The site considered here, on 5-dehydro-2-deoxygluconokinase from Thalassoglobus neptunius, poses a mixed chemical problem. A binder has to satisfy the backbone hydrogen-bonding groups of a strand (target L15 to D19), cover a largely nonpolar helical surface (target G108, A109, I111 and L115), and accommodate the nearby carboxylates of target D19, D104 and D141.

The target sequence, which may represent one domain of the enzyme, is: MSLRAAKEVKAHGGLVAIDTGSPKPGVEEILKLADIVNAPRKFAEQFLGESDIKKASRAIAEYGPKTVCVTDGENGAAMFAKGKTRFEPATTPPQVVDTNGAGDCFSGALIHGVLQKWSAERILRFCTVSAGIKCSRLGNDEALPSSEEIEQAISSGN

The starting design, a 63-residue minibinder, is: RRRRPFGIVLAIDRRRDDPDRIRLRAIAFDEDGNVLYDYDREASIDVPVAAIAALLRAARRFR

A model of the two together, with the target as the first chain:
């Protein structure tokens, strides 16, 4: 039942993006339906027995999704897309205030970049900067960076 | 109160009659497959990062 909406979207040529938590029975079927996956390293460890985020992103992509990120907090993130694995170090702000929601910012930037049809390199950088900006801010939705703020940070080398 | 593992599926469907519009659906579910949160809205294909992130935060925190 929980996969019906994803199957309908795929049948109509839409996109399915998955932000994983802990692996559960049946996660393989969800991965097979996904076009875009963002997973924390802990998911890769629990699901694959793999702590190398570059290897994990490639392994998850074997299930079908064409764009896979595996994140590792302050250690950065890996992305597998178009047969190539990329790594980007974390964008660490001068002051880390609140890491709550950094993963959601990463996923939001990832999905936005795929919708805009950016290169994998541009998407991954955009993701790490988005998460870093959120980490510098306390709070909930008003603390989420705008696309303009993210682009400005990238342009200034921050 | 007890935390339960859950997953979030974000489904993105393009409209045939307007290619600049999308249907954005976020579904949070528990380990048994019960739907805990189901957001379903139209949006621009240029949907901002903050809007997607807020949706994911809402779906993750819904109980």
């Amino acid at each position: 039942m929980s996969l019906r909406a994803a199957k309908e979207v795929k049948a109509h040529g839409g996109l399915v993006a998955i932000d994983t938590g802990s692996p559960k029975p049946g996660v393989e079927e969800i991965l097979k339906l996904a076009d875009i996956v963002n997973a924390p390293r802990k998911f890769a460890e629990q699901f694959l027995g793999e702590s190398d985020i570059k290897k994990a992103s490639r392994a998850i992509a074997e299930y079908g999704p064409k764009t896979v990120c595996v994140t590792d907090g302050e250690n950065g993130a890996a992305m597998f897309a178009k047969g190539k694995t990329r790594f980007e170090p974390a964008t660490t702000p001068p002051q880390v205030v609140d890491t709550n929601g950094a993963g959601d910012c990463f996923s939001g930037a990832l999905i936005h970049g795929v919708l805009q049809k950016w290169s994998a390199e541009r998407i991954l950088r955009f993701c790490t900067v988005s998460a870093g900006i959120k980490c510098s801010r306390l709070g909930n939705d008003e603390a989420l960076p705008s696309s303009e703020e993210i682009e400005q940070a990238i342009s200034s080398g921050n | 109160r007890r935390r339960r593992p859950f997953g979030i599926v974000l489904a993105i469907d393009r409209r045939r009659d307007d290619p600049d519009r999308i249907r954005l659906r976020a579904i949070a579910f528990d380990e048994d497959g019960n739907v805990l949160y189901d957001y379903d809205r139209e949006a621009s294909i240029d949907v901002p990062v903050a809007a997607i992130a807020a949706l994911l935060r809402a779906a993750r925190r819904f109980r």

Its first strand pairs with the target strand through binder I8, L10 and I12, while its helix presents V49, I52, A53, L56, R57 and R60 to the nonpolar surface and the acidic residues. All structures and binding effects described here come from computational models of the interface, not from measurement. Mutations always refer to the binder, and each design is made from and compared with the parent, the best design up to that point.

The first mutation, F29E, is predicted to boost binding. On the binder's second strand, F29 rests against target S2 and I30. The glutamate instead hydrogen-bonds to target S2 and to the backbone of M1 and S2, while binder V9 takes up contact with target I30 and binder V35 with target M1. A carboxylate plausibly suits the exposed hydrogen-bond donors at the start of the target chain better than a phenyl ring does. This design becomes the parent.

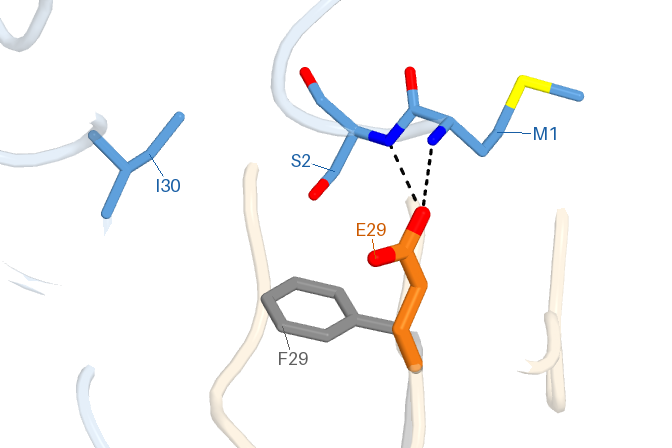
Mutation F29E beside target M1, S2 and I30, with the old side chain in gray, the new one in orange and target residues in blue. These views use one predicted model apiece and draw its polar contacts as dashes; a bond that most other predictions lack is treated as absent in the text.

With V49A, predicted affinity rises sharply. V49, early in the binder helix, contacts target G108, A109, H112, F126 and I150, whereas alanine retains only H112. Binder A53 also loses contact with target C105 and L144. The shrinking set of contacts does not itself explain the gain, although a branched valine may be too bulky for the helix to seat comfortably here. The mutation is carried forward.

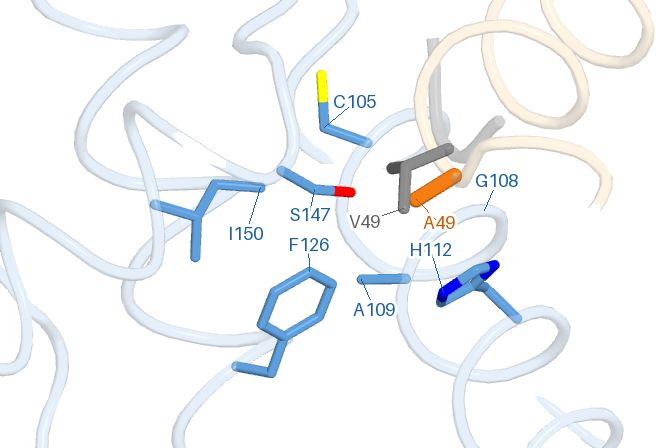
Mutation V49A with target C105, G108, A109, H112, F126, S147 and I150.

I52K is strongly disfavored by the calculation. I52, on the binder helix, lies against target G108, I111 and H112. Lysine keeps these neighbors and adds a hydrogen bond to H112, and binder A53 and R57 pick up target L144 and N140, respectively. The likely cost is that of placing a charge in a mostly nonpolar site without an acidic partner. The parent keeps I52.

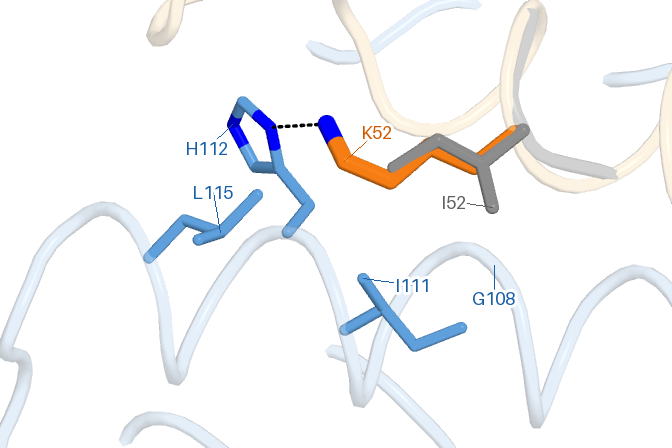
Mutation I52K with target G108, I111, H112 and L115.

D13A scores about level with the parent. On the first binder strand, D13 only grazes target V9, H12 and G14, and alanine only grazes V9. Binder F6 loses its contact with target V27. The aspartate appears to contribute little, and the mutation is not retained.

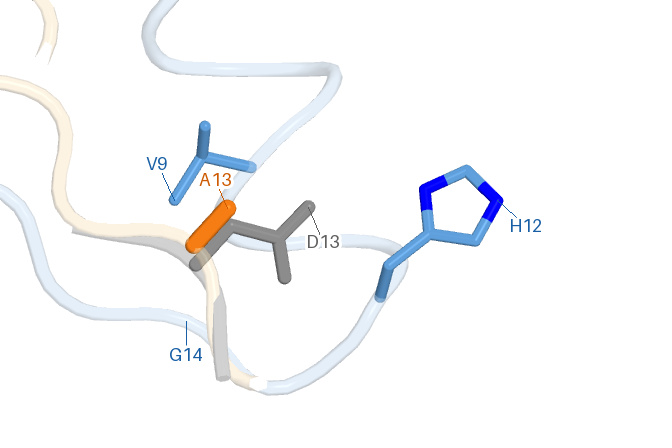
Mutation D13A near target V9, H12 and G14.

The conservative mutation I8L underperforms in silico. Both residues make the same backbone hydrogen bond with target D19, but the adjacent binder V9 loses contact with target I30. Isoleucine branches at its β-carbon, a shape that favors strand conformations, so leucine may hold this segment less well. I8 stays.

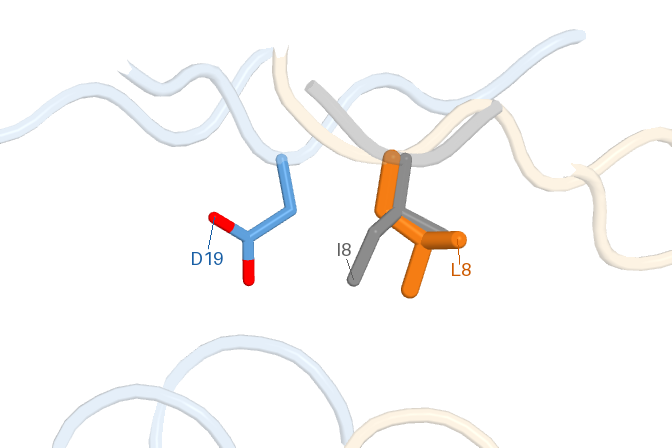
Mutation I8L opposite target D19.

A design combining P48L, I52Y, A53G and R61Q scores far below the parent. In the loop before the binder helix, L48 reaches target H112, F126 and S147, where proline only brushes H112. Y52 leaves target I111 and H112, keeps G108, contacts C105, L144 and P145, and hydrogen-bonds to S130. G53 and Q61 give up the faint contacts of their predecessors.

The binder shifts on the target, and the backbone hydrogen bonds from binder I45 and V47 to target Q116 and H112 disappear. A bulky tyrosine could displace the helix and glycine could destabilize it, but no single mutation can be blamed. All four are discarded.

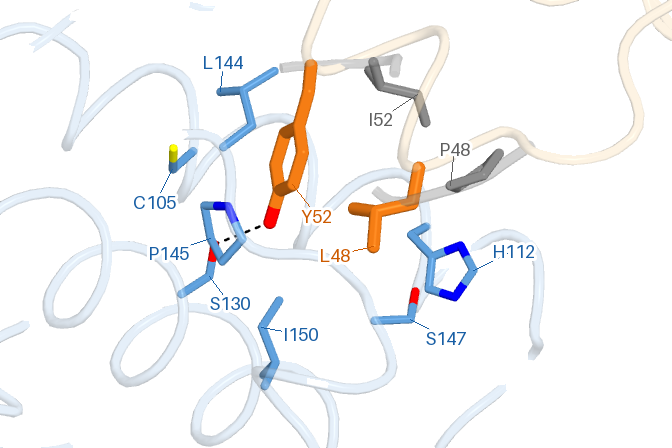
Mutations I52Y and P48L with target C105, H112, S130, L144, P145, S147 and I150.

Predicted affinity falls with I12L. I12, on the first binder strand, pairs with the backbone of target L15 and sets its side chain against target L15 and L115. Leucine preserves the pairing and the L115 contact but no longer packs against L15. Binder V9 also leaves target I30, while binder R57 gains target G101. As at position 8, the shape of isoleucine seems to fit the strand better, and the parent is unchanged.

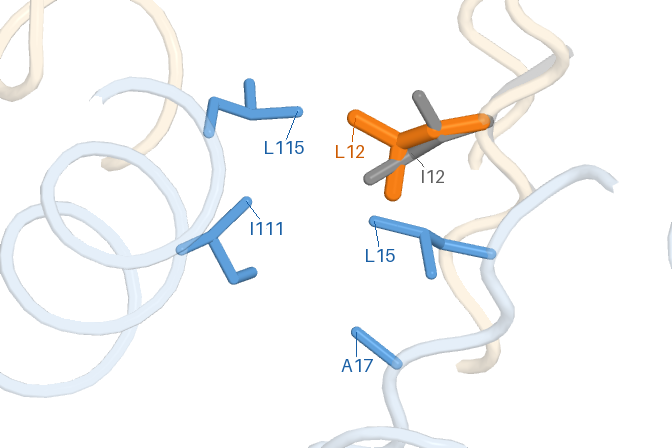
Mutation I12L with target L15, A17, I111 and L115.

A11L is favored by the calculation. On the same strand, A11 reaches only target V9, whereas leucine extends to target A5, A6, V9 and V16. It probably fills nonpolar space between the target's first helix and its strand that a methyl group leaves open. The gain comes even though binder F6 loses a backbone hydrogen bond with target G21 and its contact with V27. This design is the new parent.

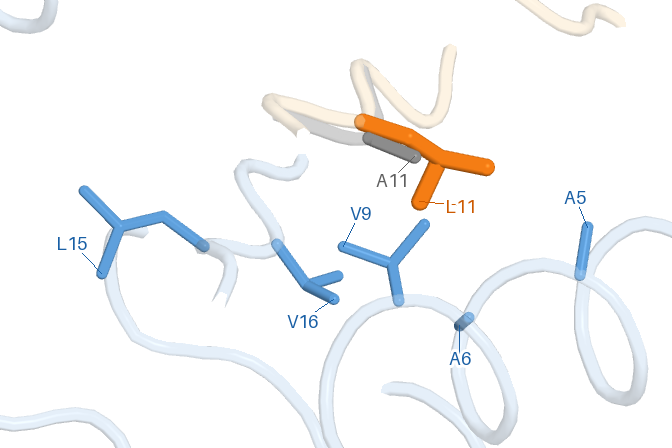
Mutation A11L with target A5, A6, V9, L15 and V16.

Together, I8K, L10I, D46Y and L56N are predicted to diminish binding. K8 keeps the backbone pairing with target D19 and adds a salt bridge to target D104. I10 reproduces the contacts of leucine with target A17 and I111, and loop position 46 remains peripheral. On the helix, N56 trades the packing of leucine against target S107 for hydrogen bonds to target D19 and D104.

Meanwhile, binder R60 loses its salt bridge to target D19, and binder V9 its contact with target I30. The new polar groups may compete with R60 while removing nonpolar surface, though their effects cannot be separated. The set is not kept.

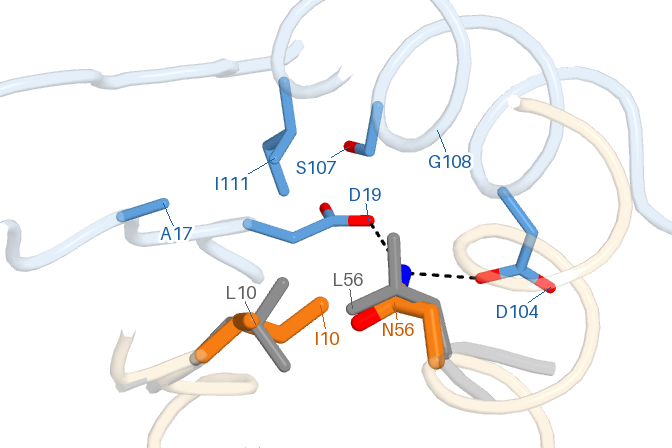
Mutations L10I and L56N with target A17, D19, D104, S107, G108 and I111.

R60K leaves predicted affinity essentially unchanged. Near the end of the binder helix, lysine forms the same salt bridges to target D19 and D104 as arginine and also lies against D104, while binder R57 loses target N140. Either cation appears adequate for this pair of carboxylates. The parent retains R60.

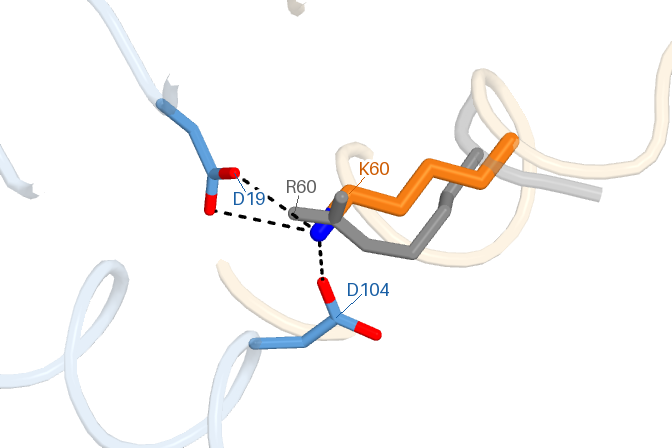
Mutation R60K with target D19 and D104.

The combination of R4E, I8Y, L10E and E31N underperforms by a wide margin in silico. Binder loop positions 4 and 31 have at most glancing contacts before and after. Y8 and E10 maintain the strand pairing, with the tyrosine now against target D19 and the glutamate against target A17 and I111. Binder E29 loses the salt bridge it makes with target K24 in the parent. A carboxylate confined among nonpolar side chains is a plausible liability, but L10E is not tested alone. None of these mutations is carried forward.

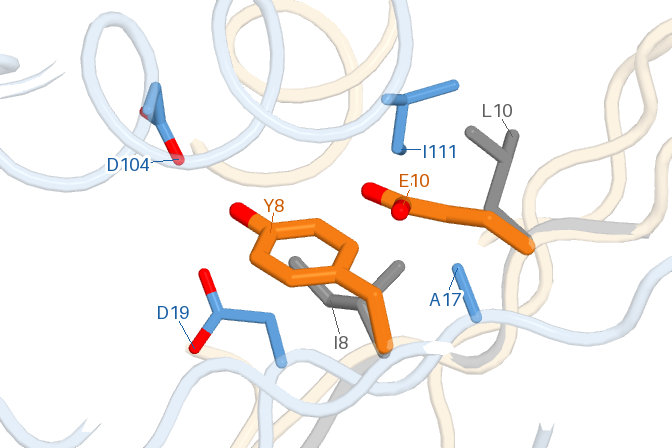
Mutations L10E and I8Y with target A17, D19, D104 and I111.

A design bearing F6S, V9Y, E29H and P48L scores below the parent. S6, in a binder loop, gives up the contact of phenylalanine with target P23 but gains a backbone hydrogen bond with G21. Y9 adds target I18 to the contacts of valine, and L48 rests on target H112. H29 still hydrogen-bonds to target S2, but lacks the bond to its backbone and the salt bridge to target K24. Binder L10 also moves off target I111. Losing the glutamate's interactions may contribute, although the mutations are confounded. The parent stands.

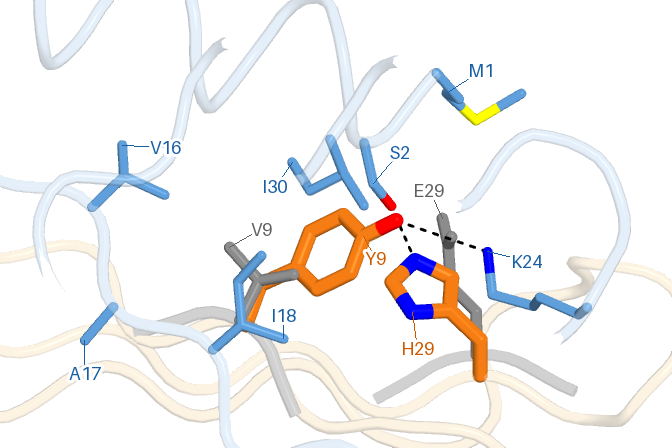
Mutations V9Y and E29H with target M1, S2, V16, A17, I18, K24 and I30.

V47I is neither favored nor disfavored by the calculation. This binder loop residue hydrogen-bonds to target H112 through its backbone, which isoleucine does equally well. The extra carbon finds no new steady contact, and V47 is kept.

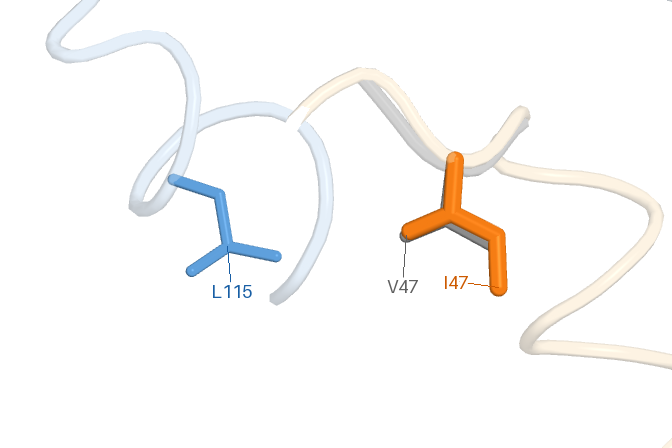
Mutation V47I near target L115.

R57K also scores on a par with the parent. From the binder helix, R57 contacts target D104 and N140 and hydrogen-bonds to the backbone of target G139. Lysine keeps only the D104 contact, which suggests that the arginine's additional interactions are worth little on balance. The mutation is not adopted.

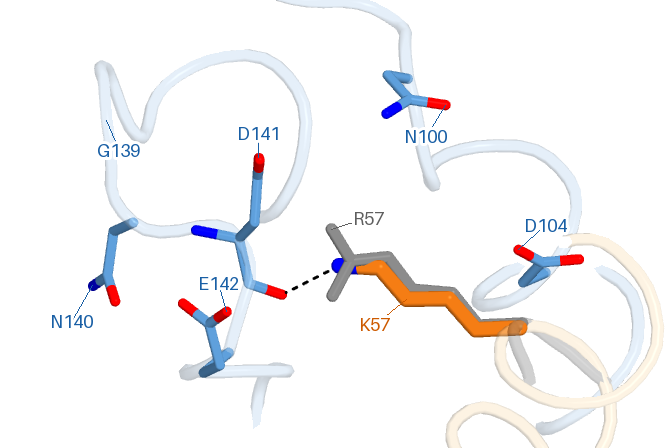
Mutation R57K with target N100, D104, G139, N140, D141 and E142.

Predicted affinity holds steady with A54T. Alanine and threonine at this helix position both merely skirt target D141 and L144, and the added hydroxyl finds no partner on the target. A54 remains.

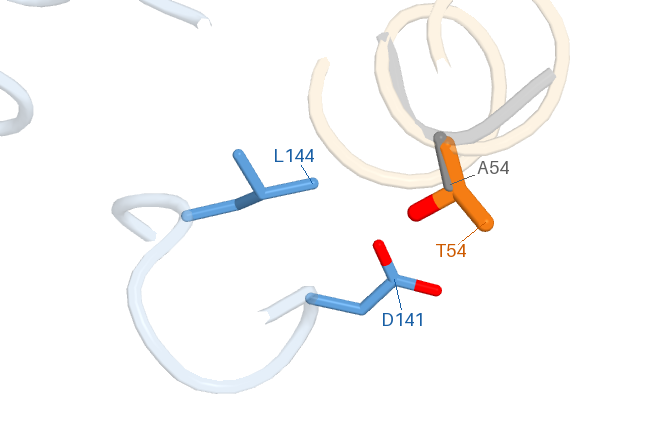
Mutation A54T near target D141 and L144.

The design with L10I, R57Y, A58R and F62P outperforms the parent in silico. I10 preserves the strand pairing and the contact with target I111 while adding packing against target A17. Y57 replaces the hydrogen bond to target G139 with one to N100 and spreads over target G101, D104, N140 and D141. R58 forms a salt bridge with target D141, where alanine has no stable contact. Position 62 stays clear of the target.

In addition, binder R61 now hydrogen-bonds to target N100 and pairs with D104, and binder A49 reaches target F126. Fuller engagement of the acidic region is a reasonable explanation, but credit belongs to the set, particularly as L10I also appears in an earlier, disfavored combination. All four mutations enter the parent.

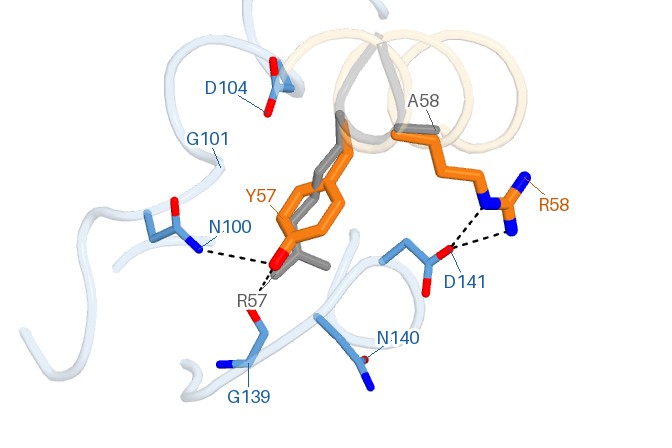
Mutations R57Y and A58R with target N100, G101, D104, G139, N140 and D141.

A50S makes no appreciable difference to predicted binding. Alanine at this helix position only brushes target L144 and P145, and serine adds a faint contact with target S146 without forming a hydrogen bond. The parent keeps A50.

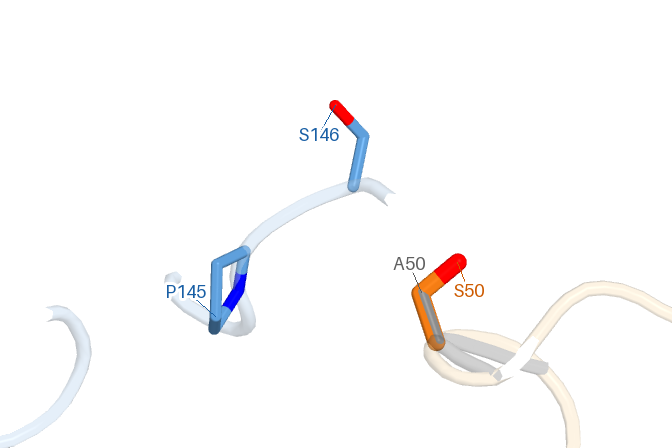
Mutation A50S near target P145 and S146.

The best design overall carries L10I, A11L, F29E, V49A, R57Y, A58R and F62P. It scores far above the starting design, and its interface is modelled with confidence.

Its sequence is: RRRRPFGIVILIDRRRDDPDRIRLRAIAEDEDGNVLYDYDREASIDVPAAAIAALLYRARRPR

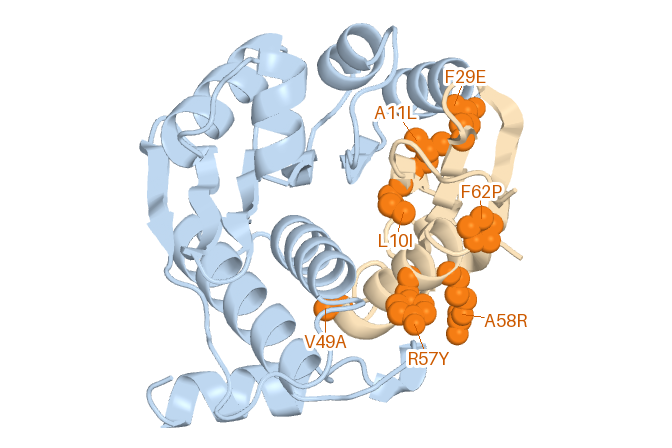
The whole final complex, with the target in pale blue, the binder in pale orange and the side chains that differ from the start as orange spheres.

For this target, the predictions favor a binder strand that pairs through positions 8, 10 and 12 with target D19, A17 and L15. Isoleucine is preferred to leucine at 8 and 12, either fits at 10, and leucine is preferred to alanine at 11, facing target A5, A6, V9 and V16. Beside the target's amino terminus and K24, they favor glutamate at binder position 29.

Along the binder helix, the calculations favor a small residue at 49 and isoleucine at 52, against target G108, I111 and H112. The best design also keeps L56 and the backbone hydrogen bonds from loop positions 45 and 47. It meets target D19, D104 and D141 with cations at 58, 60 and 61 and a tyrosine at 57, although the individual worth of these residues is not established. The substitutions tried at binder positions 13, 47, 50 and 54 offer no predicted gain.

The predictions argue most directly against lysine at binder position 52 and valine at 49. With less certainty, because the evidence comes from combined mutations, they also discourage charge at 8 or 10, tyrosine at 52, glycine at 53 and a polar residue at 56. Added contacts alone are an unreliable guide at this site, where several designs gain a hydrogen bond or salt bridge and still fall in predicted affinity.